The starting design is a 65-residue minibinder docked against a polymerase beta nucleotidyltransferase domain-containing protein from Cyanophyceae. None of these binders has been made or assayed, so every structure and binding outcome here is computed.

Target sequence: MQDKILTIAELRELSLQLLKKIPYLKMLVLFGSRATGNTNANSDWDFAVLCDEEKYNLYVQDHPLALFAIPGILGEIFKINSDNIDIIELNHCSELIAHFVARDGKVLYENQADEFEKFK

Starting binder: MEALALELIEKADPETARLLRMALKRYRGLKPRRASEEYGATYDYVREQFRKALAPLAEKYIYNQ

Structure prediction before any mutation:
């Protein structure tokens, strides 16, 4: 039905749980309409993830569907409908999409304090 | 590839089947995007990851009971 409306600050606080569930995650960024504020309760959630490729490649050996579990993990943590979540993987996206993420994105999680600044 | 995923959904444990349904939904959703280079690299990566996941799952649930 309707997703819960959360502030960026609330999303950042909830994102602290992510490393336990996605141990290869380096960065999570909200972009698109929810980051720019042009949204309603039914708008999609556009998230971009940056993964540690070496950790992911080891993790996926035991969890072959790891990439496809991310929408469910985010939906559970943020209390939003995972069917409305779209995930972009930043190591494997076009330069144009990376530009939109850098331009409009609001960082929710970084494993190192300057990860998003270096991405830009 | 969809046929294999559907067979795995029938044979796998409930949690794996749930993840396969989510993966198949995402795989199918990539097809109706505009034929746009903005999303082309993302499509290729997601397709490859889905394809790579099917082989070990088929080994476990179809070939090696």
């Amino acid at each position: 039905m309707q997703d819960k409306i959360l502030t960026i600050a609330e999303l950042r606080e909830l994102s602290l749980q992510l490393l336990k569930k996605i141990p290869y995650l380096k960065m999570l960024v909200l972009f698109g309409s929810r980051a720019t504020g042009n949204t309603n309760a039914n708008s999609d959630w556009d998230f971009a993830v940056l993964c540690d490729e070496e950790k992911y490649n080891l993790y996926v050996q035991d969890h072959p569907l790891a990439l496809f579990a991310i929408p469910g993990i985010l939906g559970e943590i943020f209390k939003i409908n995972s069917d409305n979540i779209d995930i972009i993987e930043l190591n494997h996206c076009s330069e144009l999409i990376a530009h939109f993420v850098a331009r409009d994105g609001k960082v929710l999680y970084e494993n190192q304090a300057d990860e998003f600044e270096k991405f830009k | 590839m969809e046929a294999l995923a559907l067979e795995l959904i029938e044979k796998a444990d409930p949690e794996t089947a749930r993840l396969l349904r989510m993966a198949l939904k995402r795989y199918r959703g990539l097809k109706p995007r505009r034929a746009s280079e903005e999303y082309g690299a993302t499509y290729d990566y997601v397709r490859e990851q889905f394809r790579k996941a099917l082989a070990p799952l088929a080994e476990k649930y179809i070939y090696n009971q």

The binder's second and third helices cover a hydrophobic stretch of the target. From helix 2, L19, L20, M22 and A23 lie against target L65, F68, A69 and P71. Binder K25 forms a salt bridge with target D83, and binder R26 hydrogen bonds to the backbone of target I87. In the connecting loop, E38 and Y39 reach target S94, L96 and I97.

On helix 3, Y45 rests against target L67, E89 and H92, while V46, Q49 and F50 gather around target F68. Q49 also hydrogen bonds to target Y56. Further along, binder A53, P56 and L57 cover target P64 and L65. All mutations below are in the binder.

## Variant 1: A23I/Y45L

A23I/Y45L is predicted to bind more weakly than the starting design. I23 still meets target F68, but L45 gives up target L67 and E89, keeping H92 and adding C93. Binder R26 also leaves target F68 and I87 for other backbone partners. Leucine may lack the tyrosine's reach, or the bulkier I23 may displace R26.

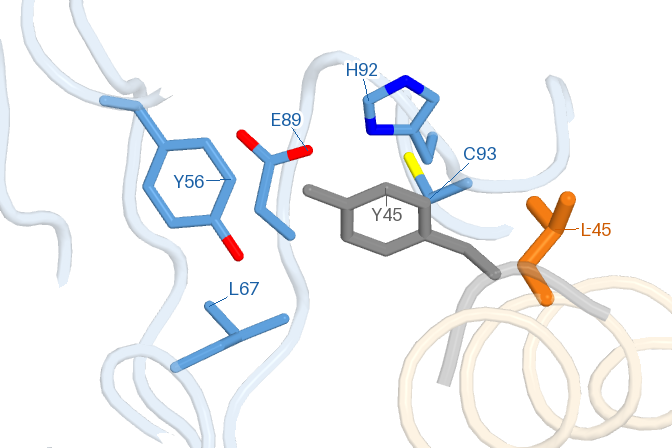
Y45L near target L67, E89, H92 and C93, with the old side chain gray, the new one orange and target residues blue. Only one of the repeated predictions is pictured each time, with dashes for its possible hydrogen bonds; some don't hold up in repeat predictions, and the text doesn't count them.

## Variant 2: Y39L/P56L

With Y39L/P56L applied, predicted binding falls far below that of the starting design. Originally, loop residue Y39 leans on target I97 and helix 3 residue P56 on target P64. The variant has no reliable docked structure, so contacts cannot tell us which leucine is responsible.

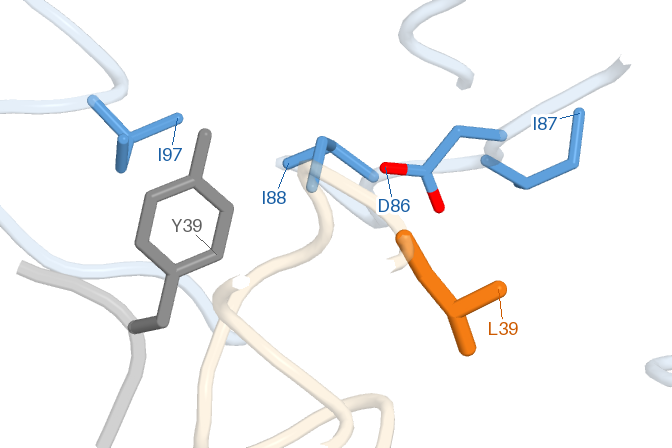
Y39L, laid onto the earlier design's pose, with target D86, I87, I88 and I97.

## Variant 3: E15Y/P56V

The E15Y/P56V form is expected to grip the target more tightly and becomes the best design so far. Position 15 in helix 2 has no consistent target contact before or after, and V56 touches target P64 as the proline did. The contacts don't explain the gain, though replacing proline restores a backbone NH, which could steady helix 3.

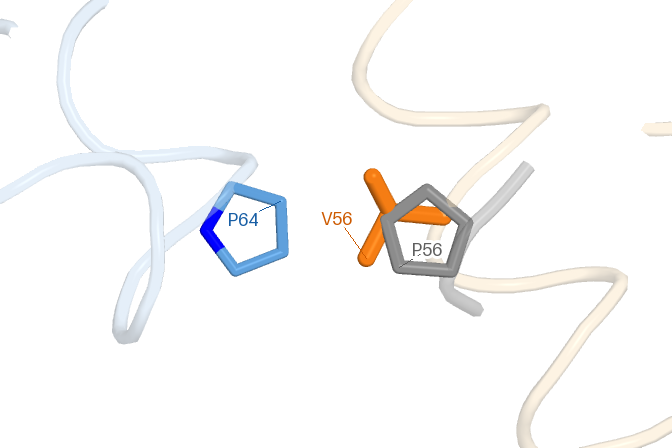
P56V beside target P64.

## Variant 4: Y45K/V46L

With Y45K/V46L, predicted binding goes down sharply from the best design so far. K45 keeps only target H92 of the tyrosine's partners, and L46 just grazes target F68. Binder R26 and E38 also lose their hydrogen bonds to the target. As in variant 1, removing the ring at 45 costs the contacts with target L67 and E89, suggesting that a broad side chain suits this spot.

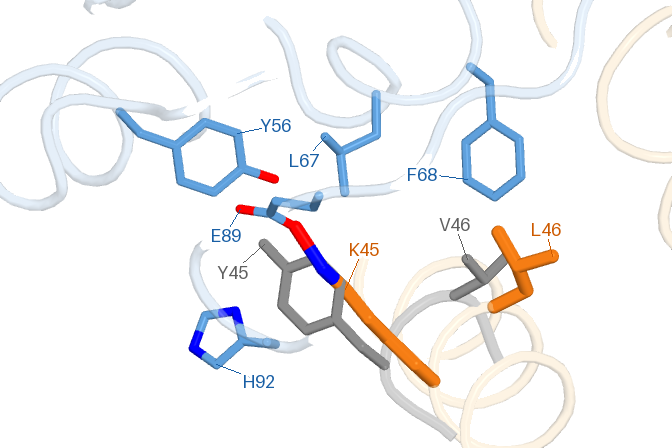
Y45K/V46L with target Y56, L67, F68, E89 and H92.

## Variant 5: V46Y/A53V

Binding-wise, V46Y/A53V is predicted to be impaired. Y46 keeps target F68 and adds L67 and a hydrogen bond to the I87 backbone. However, V53 loses target P64, and binder Q49 loses its hydrogen bond to target Y56. The extra bulk may keep helix 3 from settling.

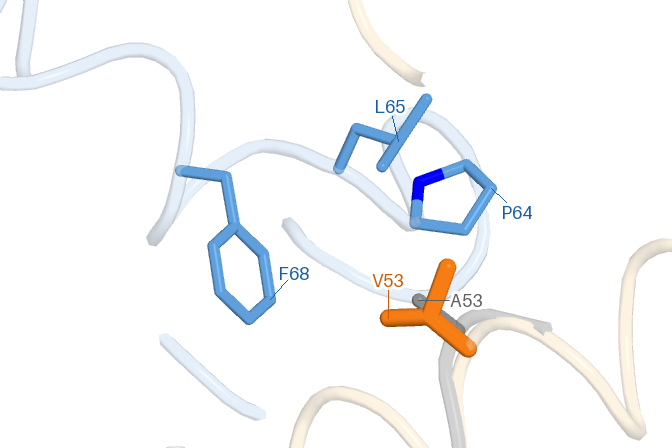
A53V with target P64, L65 and F68.

## Variant 6: A35Y/K52R

A35Y/K52R is modelled as the stronger binder and takes over as the best design so far. Loop position 35 makes no lasting target contact as either residue. On helix 3, R52 brushes target Y56, N57 and V60, where lysine had no regular partner. Arginine's longer reach may help, but such light contact is thin evidence.

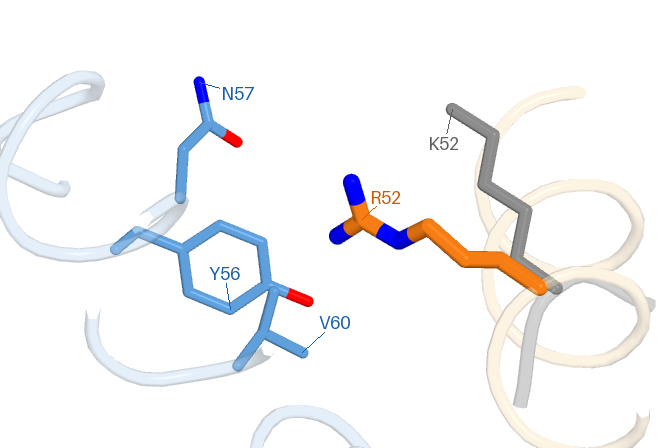
K52R near target Y56, N57 and V60.

## Variant 7: Y39N/R52K

With Y39N/R52K applied, binding is presumably reduced. Y39 by now lies against both target I88 and I97, whereas the small, polar N39 only skims I97. Going back to lysine at 52 also removes the arginine's light contacts. Either loss could account for the prediction.

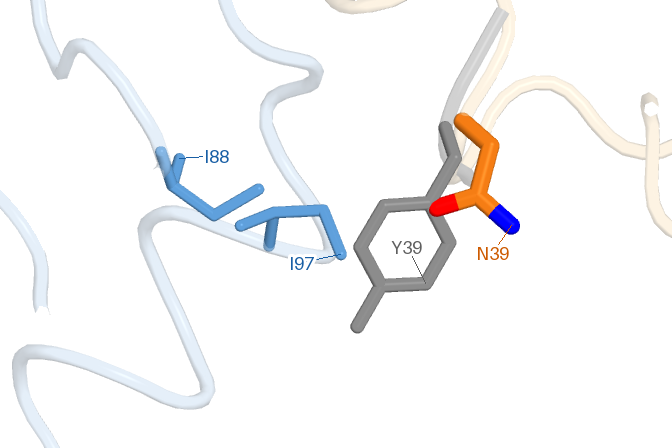
Y39N with target I88 and I97.

## Variant 8: V56Y/L57H

The V56Y/L57H form is predicted to hold the target less tightly. Binder Y56 still touches target P64, and H57 touches target P64 and L65, so unchanged partners offer no explanation. Histidine may simply be too polar for this greasy patch, or tyrosine too large.

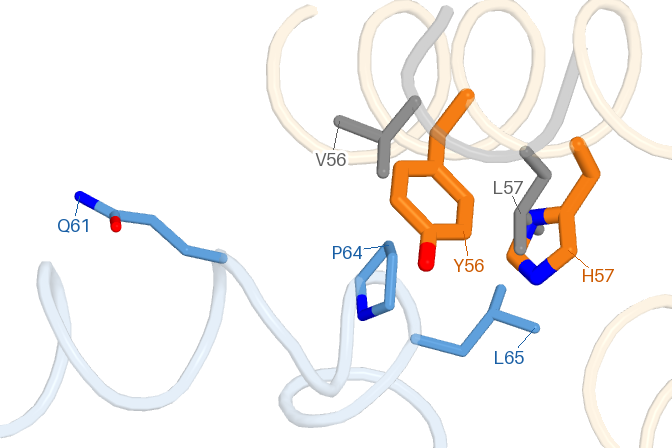
V56Y/L57H with target Q61, P64 and L65.

## Variant 9: A23S/L57K

Predicted binding drops steeply with A23S/L57K. S23 stays against target F68, while K57 keeps target P64 but loses L65. Binder Q49 also slips off target F68. Both mutations put polar groups on hydrophobic surface, where shedding water probably costs more than it returns.

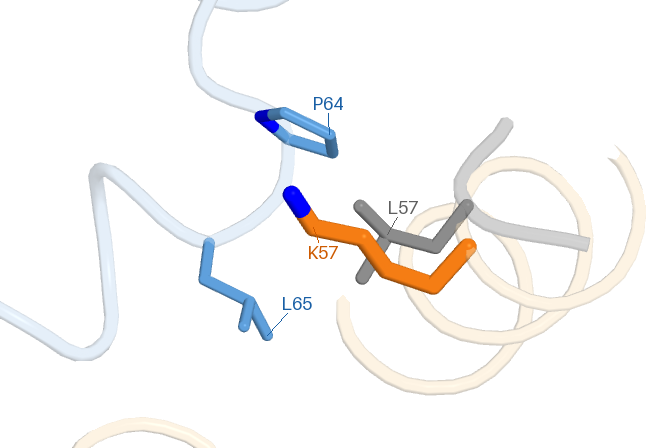
L57K with target P64 and L65.

## Variant 10: L20Y/Q49H

For binding, L20Y/Q49H is computed to be badly impaired. In the best design so far, L20 sits on target L65, and Q49 hydrogen bonds to target Y56 while lying against L67 and F68. The variant cannot be placed with confidence. Rigid rings may fit these spots poorly, but that is only an inference.

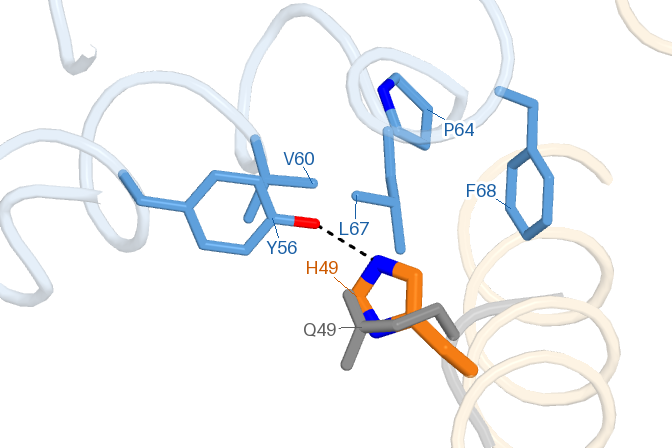
Q49H with target Y56, V60, P64, L67 and F68.

## Variant 11: L19K/F50A

L19K/F50A is expected to bind far more weakly. L19 normally covers target L65 and A69, and F50 meets target F68. Again there is no trustworthy docked structure. Adding a charge and deleting a ring plausibly strips away much of the hydrophobic face.

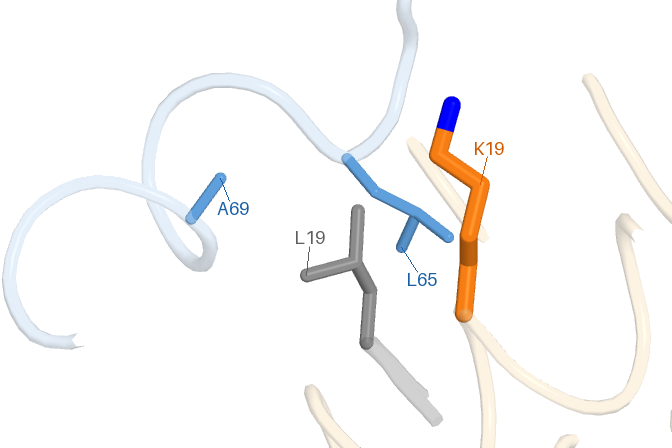
L19K with target L65 and A69.

## Variant 12: R52A/A53D

With R52A/A53D applied, predicted binding is greatly reduced. A52 loses the arginine's light contacts. D53 keeps target P64 and L65 and even hydrogen bonds to the L65 backbone, but binder V56 comes off target P64 and Q49 off target F68. One hydrogen bond is probably poor payment for pressing a carboxylate into nonpolar surroundings.

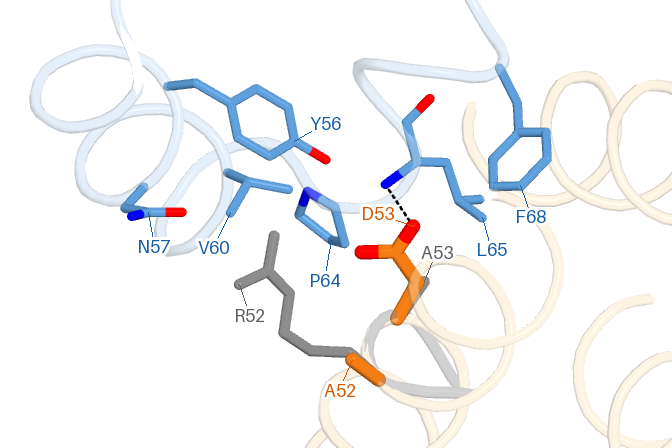
R52A/A53D with target Y56, N57, V60, P64, L65 and F68.

## Variant 13: P32A/A41P

The P32A/A41P form is predicted to grip more tightly and is now the best design so far. Position 32, at the end of helix 2, has no persistent target contact either way. At the start of helix 3, P41 keeps alanine's contact with target C93 and adds S94. Binder R26 regains packing on target I87 and forms a salt bridge with target E89, though some packing by binder T42, Q49 and L57 is lost. Proline often suits a helix's first turn and may help position the loop.

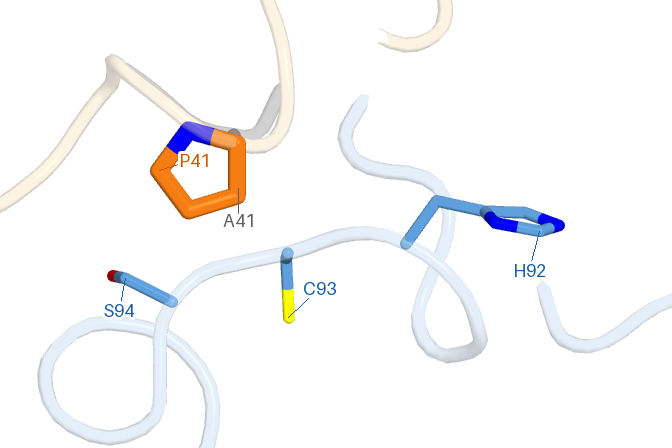
A41P with target H92, C93 and S94.

## Variant 14: E38L/Y39R

With E38L/Y39R, computed binding goes down. L38 preserves the glutamate's contacts, including the backbone hydrogen bond to target S94. R39 trades packing on target I88 for a salt bridge with target D86. Binder R26 also switches from target E89 to D86, and K25 loses target D83. The new charge pairs apparently don't make up for what is lost.

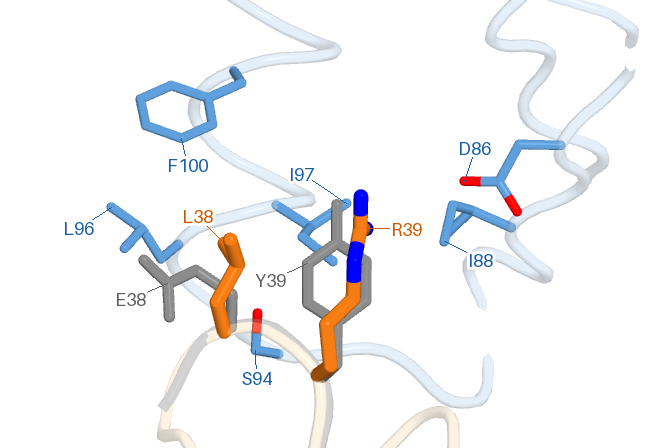
E38L/Y39R with target D86, I88, S94, L96, I97 and F100.

## Variant 15: E38D/A53M

In binding terms, E38D/A53M is predicted to be worse. The shorter D38 keeps the backbone hydrogen bond and target I97 but no longer reaches L96. M53 adds target F68 to the alanine's partners. The lost loop packing could be the cause, as could crowding at 53.

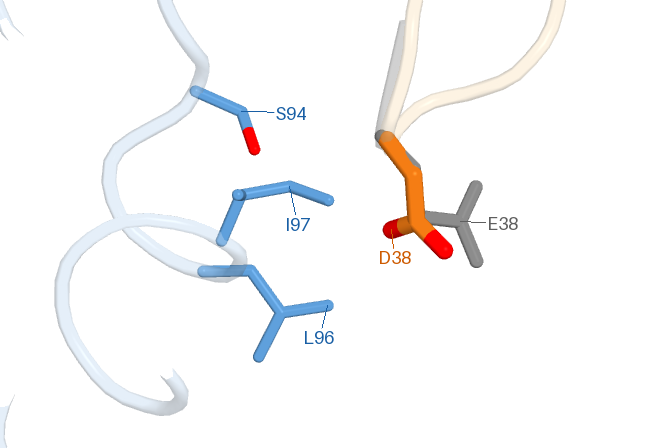
E38D with target S94, L96 and I97.

## Variant 16: L19Y/A53E

L19Y/A53E is modelled as a much weaker binder. Y19 retains target L65 and A69. E53 hydrogen bonds to the target L65 backbone, but both it and binder V56 lose target P64. This echoes A53D and suggests an acid is unwelcome here, although Y19 may contribute.

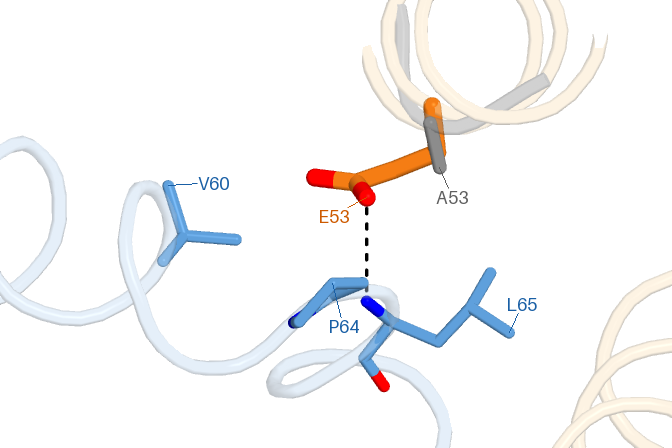
A53E with target V60, P64 and L65.

## Variant 17: E38M/L57F

With E38M/L57F applied, predicted binding is roughly maintained, and the best design so far stays. M38 keeps the glutamate's contacts and adds target F100, while F57 covers target P64 as well as L65. Both sites seem to tolerate these large nonpolar residues, unless their effects cancel.

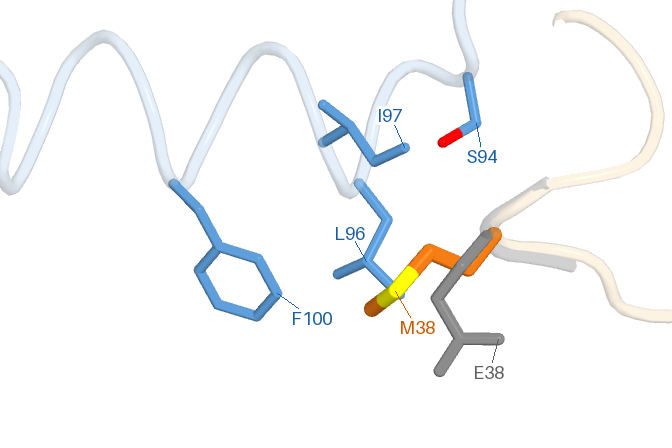
E38M with target S94, L96, I97 and F100.

## The final design

The best overall is variant 13, which carries E15Y/P32A/A35Y/A41P/K52R/P56V. It has a confidently modelled interface and is predicted to bind far better than the start.

Final binder: MEALALELIEKADPYTARLLRMALKRYRGLKARRYSEEYGPTYDYVREQFRRALAVLAEKYIYNQ

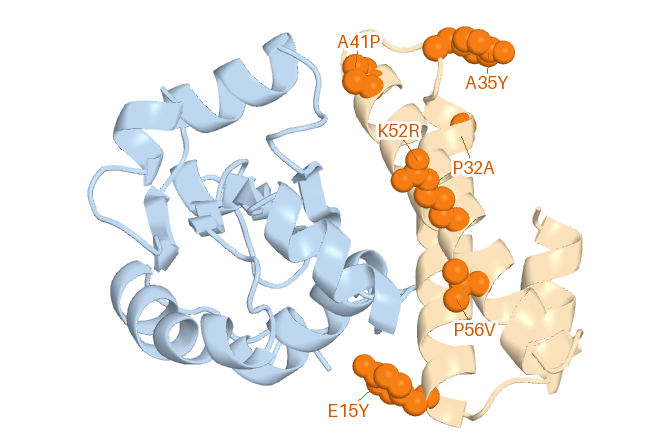
The final complex, with the target pale blue, the binder pale orange and side chains that differ from the start as orange spheres.

## What this target wants

Mutations always came in pairs, so single-position preferences are inferences. The predictions favor a hydrophobic face over target P64, L65 and F68, built from binder L19, L20, A23, V46, F50, A53, V56 and L57. Alanine looks best at 23 and 53, and position 57 seems to need a nonpolar residue such as leucine or phenylalanine.

Around that face, they favor tyrosine at binder 39, against target I88 and I97, and at 45, against target L67, E89 and H92. The best design also keeps binder K25 paired with target D83, R26 with target I87 and E89, and Q49 with target Y56. Binder position 38 hydrogen bonds through its backbone and appears to accept glutamate or methionine. The predicted gains come at the margins, with P41, R52 and V56 and their accompanying mutations away from the interface.

The predictions argue against polar or charged residues on the hydrophobic face, especially acids at 53, against extra bulk at 53, and against replacing either interface tyrosine. An added hydrogen bond or salt bridge is not enough by itself, as several variants gain one and still have weaker predicted binding.